A three-helix minibinder against a thioredoxin family protein

The target was a thioredoxin family protein from Bacillaceae, with this sequence: MEPLLVHSLDELETFLASHETKAIYISQENCSVCHALWPQVHPLFEQASIPLAKVDATQVKEIAGKFLVFTVPTIIVLKGDREEIRESRFIQVAKLAEDLRRLSK

Its site centred on a largely hydrophobic loop, bordered by helices, neighbouring loops and a strand rich in charged residues. The binder began with this sequence: QSPEEFEEEMAEIAKKDRDKEALIKKAEEFKKYLEEHMENEDDEQQIEFIDEQVKILEEELDQ

The two are predicted to dock like this:
Amino acid sequence: MEPLLVHSLDELETFLASHETKAIYISQENCSVCHALWPQVHPLFEQASIPLAKVDATQVKEIAGKFLVFTVPTIIVLKGDREEIRESRFIQVAKLAEDLRRLSK
Amino acid sequence: QSPEEFEEEMAEIAKKDRDKEALIKKAEEFKKYLEEHMENEDDEQQIEFIDEQVKILEEELDQ
């Protein structure tokens, strides 16, 4: 399983423009919770066939203004420009899986 | 107010209102909570992240 790793605004915007339904996982290297949660979340998006990009908030500073993110990890699922799901820090994996299933139907 | 409640309130403002001033105020309240209840390096890193995001947004509001 090979997630897309995003290191710049240009890469982020290319990813977002390439997919109608897609997700971003906003993280940074010194976030232990982010690293622990990632292997629980990534398979859910693969199973749902929703493209997922891992965004390094330290490198993509524009995340603050573009998505109004104040904590990590943050997961945002979009259809077009509309946010369908937003979960931050204390992400309940079972609830996320259920929400992704509903979104796919 | 619990940590989960702070996160939920910020997410709702970001998703529905996108009121940057309200978000900054709530994020600063959460930072103060973390400072008062700091238990580990993850809390310290989160405080630093909030500070950086608030700084970026405040600069955007000044433009």

All structures and binding outcomes described here were predicted computationally, and none was measured.

In the starting model, the binder's second and third helices covered the target loop from L68 to V72. Binder F49 lay among target Q28, A57 and V69 to V72, while the first helix ran past target E83, R86 and F90. Each variant was made from and compared with the best design so far, called the incumbent.

With E7->T in the binder's first helix, predicted affinity stayed about level. The glutamate had hydrogen-bonded to target T71, whereas threonine left T71 and rested against target R89 and F90. Binder D43 also lost its salt bridge to R89. The contacts did not explain why these losses cost so little, and the change was not kept.

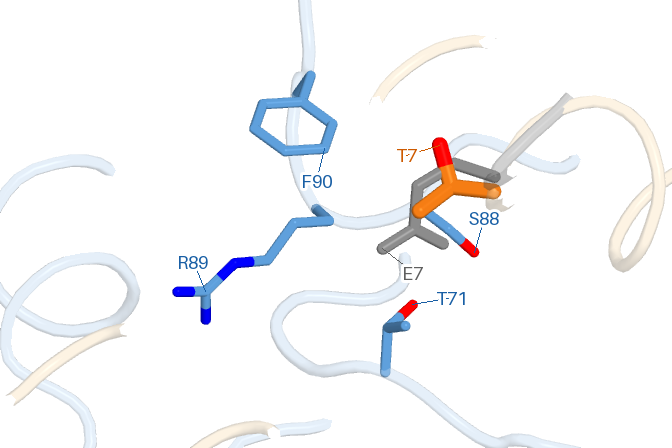
E7->T beside target T71, S88, R89 and F90, with the old side chain gray, the new one orange and target residues blue. Dashes in these pictures mark polar contacts in a single prediction; the text goes by what most predictions agree on, which may be fewer bonds.

Together, K20->I and F30->H in the second helix pushed modelled binding downward. Isoleucine only grazed target L68, against which the lysine had rested, and histidine did not hold the phenylalanine's contact with target T71. Either loss of packing could have been responsible.

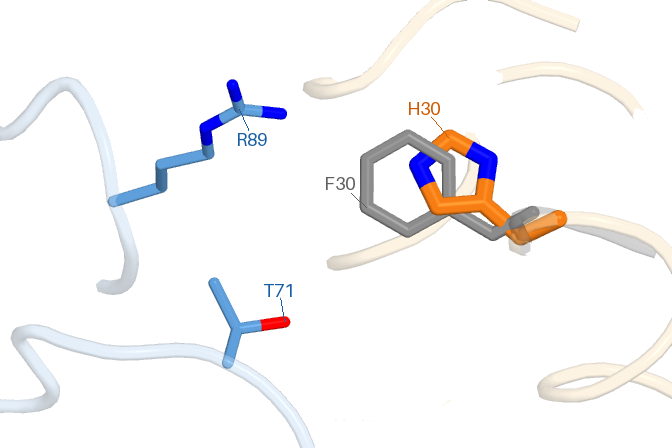
F30->H with target T71 and R89.

The A11->D variant, altered in the first helix, was predicted to bind about as strongly as the incumbent. Aspartate stayed against target R86 and added a hydrogen bond to target S88. Nearby, binder E7 exchanged its hydrogen bond to target T71 for a salt bridge to target R89. Gains and losses apparently cancelled, and alanine was retained.

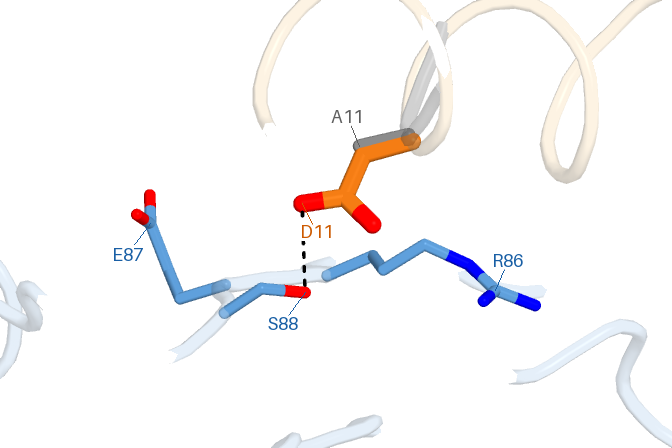
A11->D with target R86, E87 and S88.

With P3->Y in the first helix and F49->Y in the third, predicted affinity fell sharply. Proline had touched target F90, and phenylalanine had fitted between the central loop and target Q28 and A57. The variant could not be placed reliably on the target, so its new contacts were unknown.

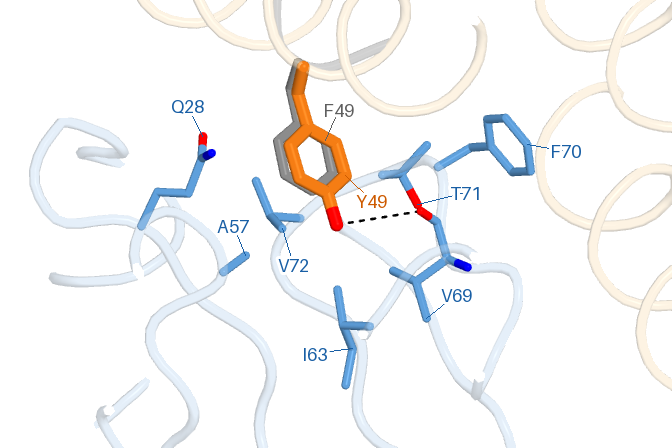
F49->Y with target Q28, A57, I63 and V69 to V72.

Pairing A27->V in the second helix with F49->Y drove modelled binding far downward. Binder A27 had lain against target F70, but again no dependable arrangement of the complex emerged. Suspicion fell on the shared tyrosine, whose hydroxyl may not have fitted the snug space around the ring, although it was never tried alone.

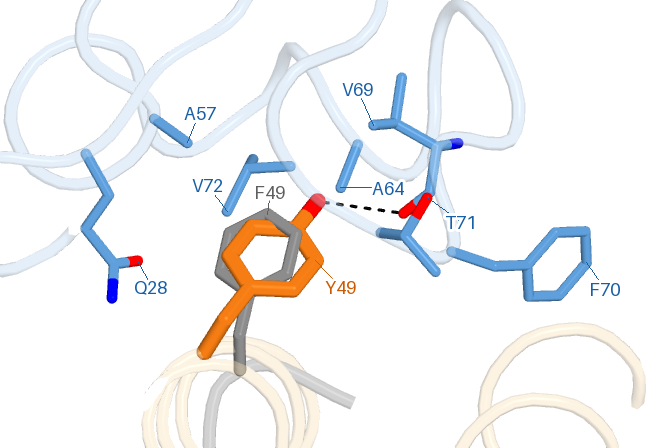
F49->Y with target Q28, A57, A64 and V69 to V72.

The Q53->F variant, altered in the third helix, was expected to bind less strongly than the incumbent. Glutamine had touched target A64 and F70 and hydrogen-bonded to the backbone of target V69. Phenylalanine lay along target L68, V69 and F70 but could not make that bond, and binder E7 lost hold of target T71. Even a hydrophobic loop has polar backbone groups, and this one seemed to favor a partner for them.

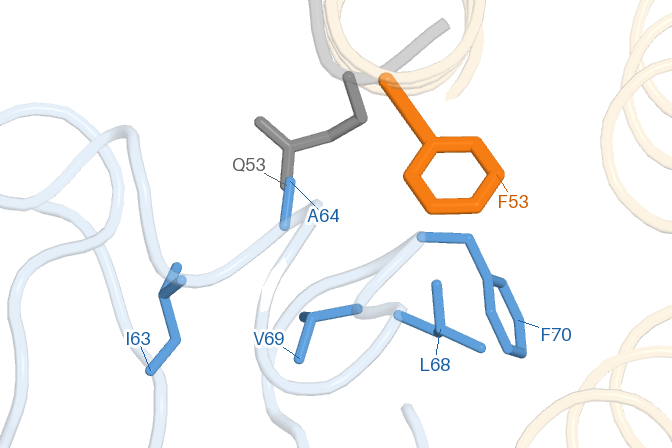
Q53->F with target A64, L68, V69 and F70.

With L23->V in the second helix and E52->M in the third, computed affinity was essentially unchanged. Valine kept contact with target F70 but not L68, and methionine traded a salt bridge with target K61 for contact with target T58. New hydrogen bonds from binder Q45 to target S32 may have compensated. The starting design remained the incumbent.

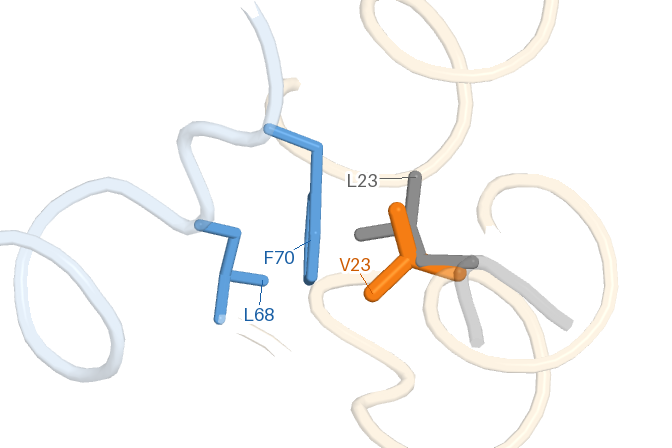
L23->V with target L68 and F70.

Combining M10->L in the first helix with L57->V in the third pushed predicted binding upward. Methionine had only brushed target F70 and T71, and its replacement made no lasting contact. Valine stayed on target F70 while exchanging target L68 for A64. The more compact side chains may have let the helices settle better around the loop, but neither could be credited alone. Both were carried forward.

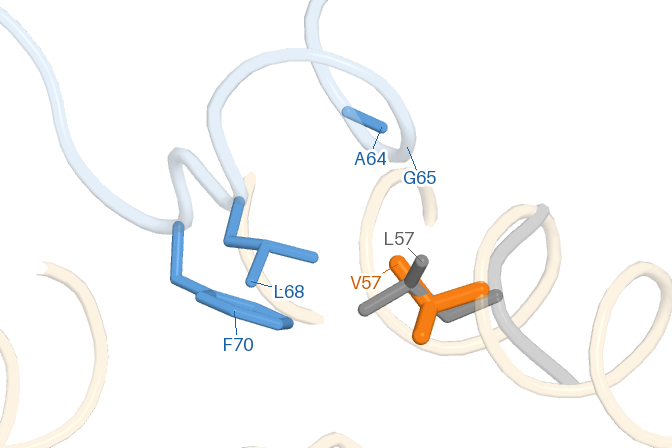
L57->V with target A64, G65, L68 and F70.

The variant carrying K15->R in the first helix and F30->W in the second was predicted to bind far less strongly than the new incumbent. Lysine had rested on target E83 and E84 and hydrogen-bonded to the latter's backbone, whereas arginine scarcely met that strand. Tryptophan still touched target T71, but binder Q46 replaced binder E7 as that residue's hydrogen-bond partner. The larger ring may have disturbed its neighbours, though its effect could not be separated from the arginine's.

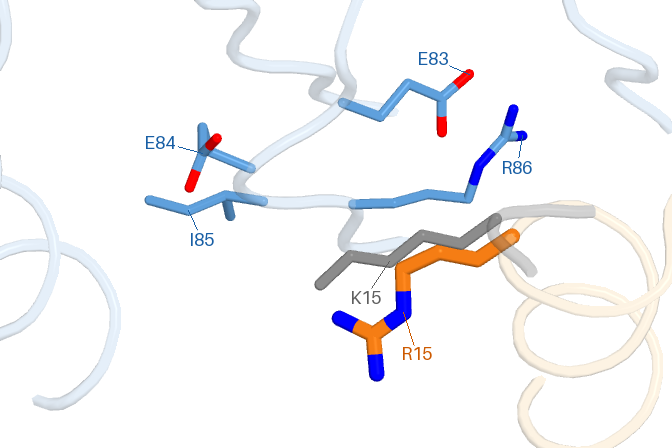
K15->R with target E83, E84, I85 and R86.

With E7->T in the first helix and Q45->M in the third, expected affinity held roughly steady. Threonine again gave up the hydrogen bond to target T71, and methionine lost one to target Q28 while gaining contact with target V72. Binder D42 formed a hydrogen bond to the backbone of target S32 and a salt bridge to target R89, perhaps offsetting the losses. Neither change was kept.

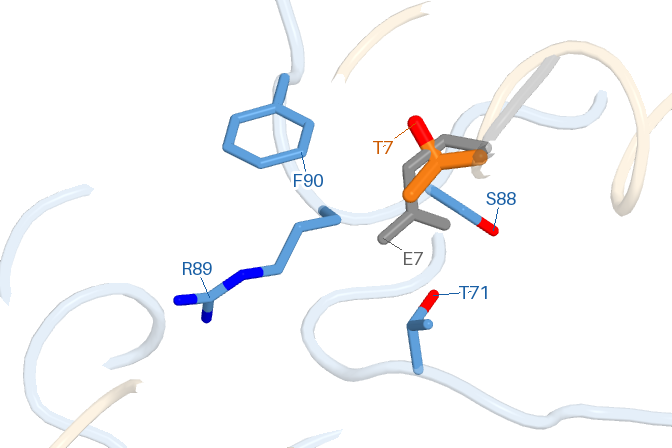
E7->T with target T71, S88, R89 and F90.

On its own, K15->M in the first helix moved modelled binding upward. Methionine gave up the backbone hydrogen bond to target E84 and lay against target E83, I85 and R86. Despite its charges, this strand offered nonpolar surface in the isoleucine and the stems of its long side chains, which probably suited a flexible, uncharged residue. The variant became the incumbent.

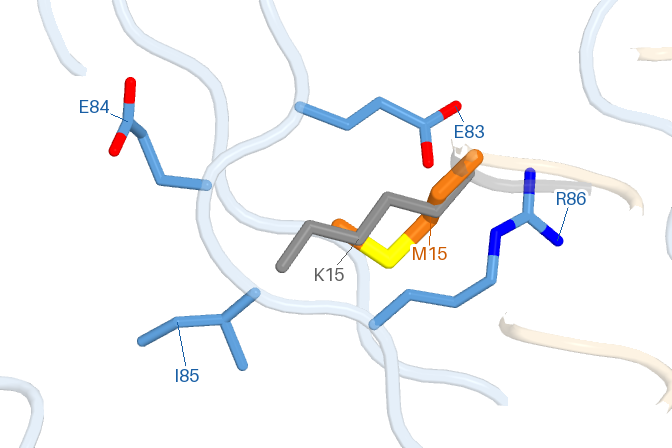
K15->M with target E83, E84, I85 and R86.

The A11->D variant of this incumbent was predicted to bind less strongly. Aspartate kept alanine's contact with target R86 and hydrogen-bonded to both the side chain and backbone of target S88, but binder E7 lost its contacts with target T71 and S88. When the same change had been neutral, E7 had gained a salt bridge to target R89 in return. Here that bridge already existed, which may have left nothing to offset the loss.

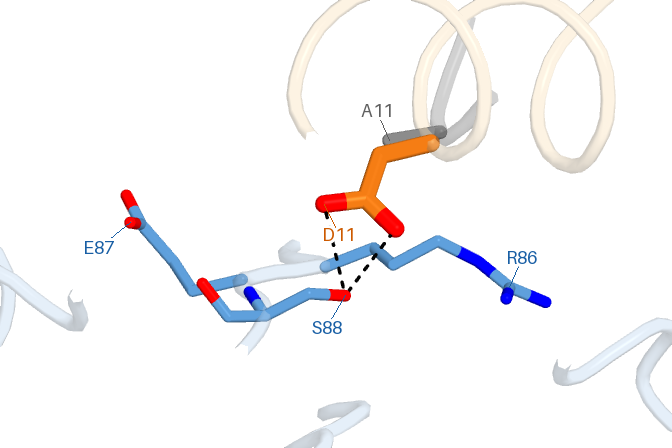
A11->D with target R86, E87 and S88.

With E7->D in the first helix, computed affinity decreased. The shorter acid kept the salt bridge to target R89 but no longer reached target T71 or F90, so charge alone seemed insufficient. Threonine, tolerated in earlier designs, had also lost T71 but had kept F90, suggesting that contact with the ring mattered.

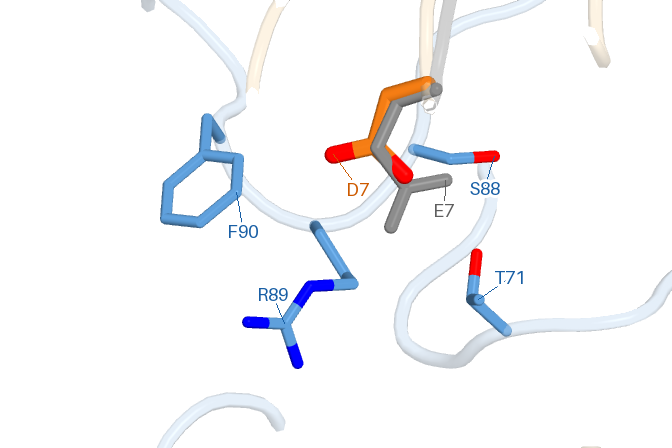
E7->D with target T71, S88, R89 and F90.

Near the end of the third helix, E60->R pushed predicted binding downward. Arginine settled against target G65, which glutamate had hardly reached, while the distant salt bridge between binder E7 and target R89 disappeared. The local contacts offered no clear explanation.

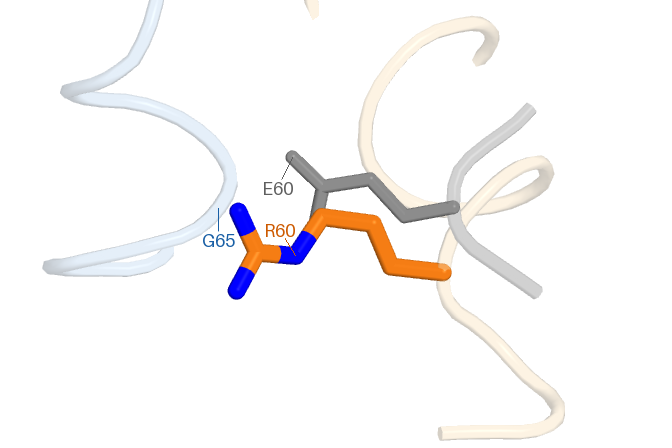
E60->R with target G65.

The variant with E8->R in the first helix and L23->A in the second was expected to bind more strongly than the incumbent. Binder position 8 had no persistent target contact before or after. Alanine kept target F70 while easing away from L68, and binder Q45 switched its hydrogen bonding from target Q28 to S32. The smaller side chain may have allowed better seating, although valine there had brought no gain in another pairing, and the arginine could have acted through overall charge. Both changes were adopted.

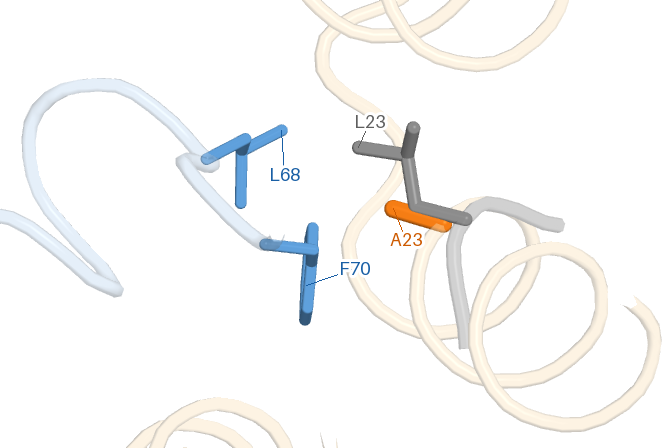
L23->A with target L68 and F70.

With F30->Y in the second helix, predicted affinity increased. The ring stayed against target T71, and the new hydroxyl allowed a hydrogen bond to target R89. Tyrosine thus appeared to preserve the packing while adding a polar link, a combination that neither histidine nor tryptophan had shown. This variant became the incumbent.

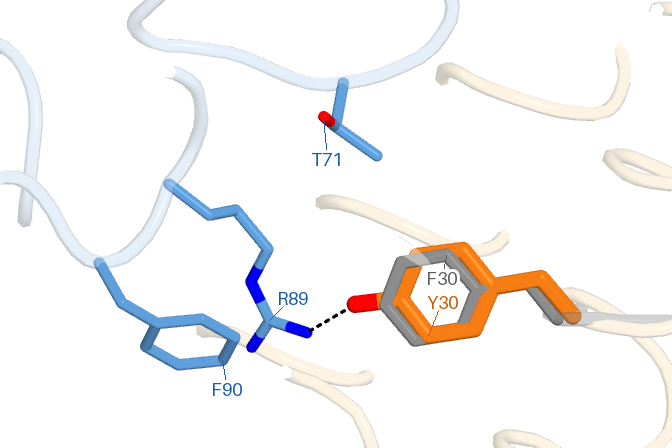
F30->Y with target T71, R89 and F90.

In the first helix, L10->E sent modelled binding steeply downward. By this stage leucine rested on target F70, which glutamate only skimmed. The hydrogen bond from binder E7 to target T71 and the salt bridge from binder D42 to target R89 also vanished. A charge beside the aromatic ring probably carried a heavy cost in lost hydration.

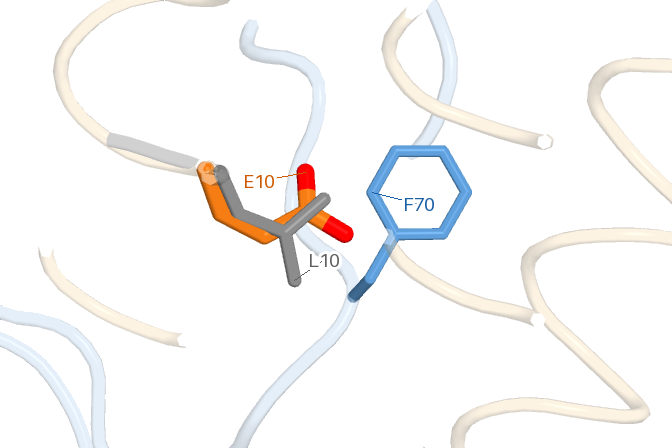
L10->E with target F70.

The Q46->Y variant, altered in the third helix, was predicted to bind less strongly than the incumbent. Tyrosine still touched target T71 and R89 but lost glutamine's hydrogen bond to the backbone of target V72. Binder Y30 and D42 also lost contacts, which suggested crowding by the ring.

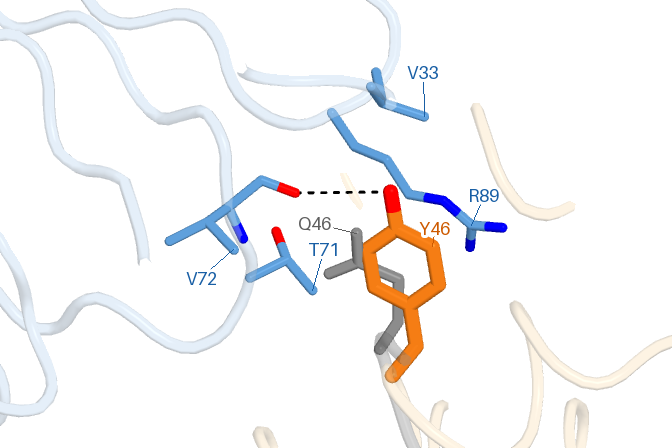
Q46->Y with target V33, T71, V72 and R89.

The best design therefore carried E8->R, M10->L, K15->M, L23->A, F30->Y and L57->V. It was predicted to bind far better than the starting design, through a confidently modelled interface. Its sequence was: QSPEEFERELAEIAMKDRDKEAAIKKAEEYKKYLEEHMENEDDEQQIEFIDEQVKIVEEELDQ

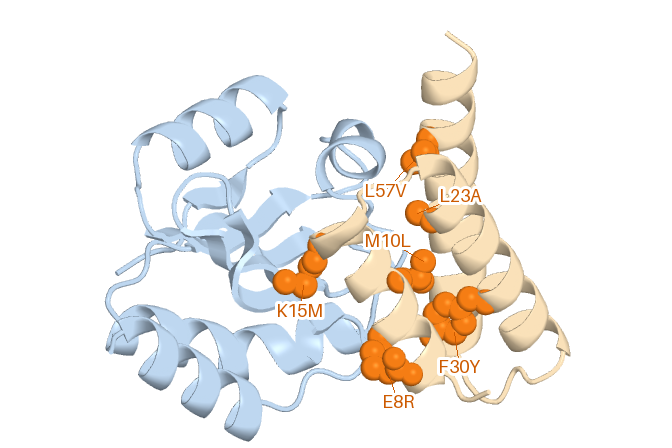
The whole final complex, with the target pale blue, the binder pale orange and side chains that differ from the start as orange spheres.

Overall, the predictions favored a binder that surrounded target F70 with small or medium nonpolar side chains, here L10, A23, A27, V54 and V57, and set phenylalanine at position 49 beside the same loop. They favored glutamines at binder positions 46 and 53 to bond with the loop's backbone, tyrosine at 30 to link target T71 and R89, and methionine at 15 against the strand. Binder acids D42 and D43 paired with target R89, while glutamate at binder position 7 spanned target T71 and F90, with threonine a tolerated alternative. The predictions disfavored a charge at binder position 10, aromatic replacements for either glutamine, aspartate at 7, arginine at 60 and, in the later design, aspartate at 11. On the weaker evidence of paired changes, they also argued against tyrosine at 49 and histidine or tryptophan at 30.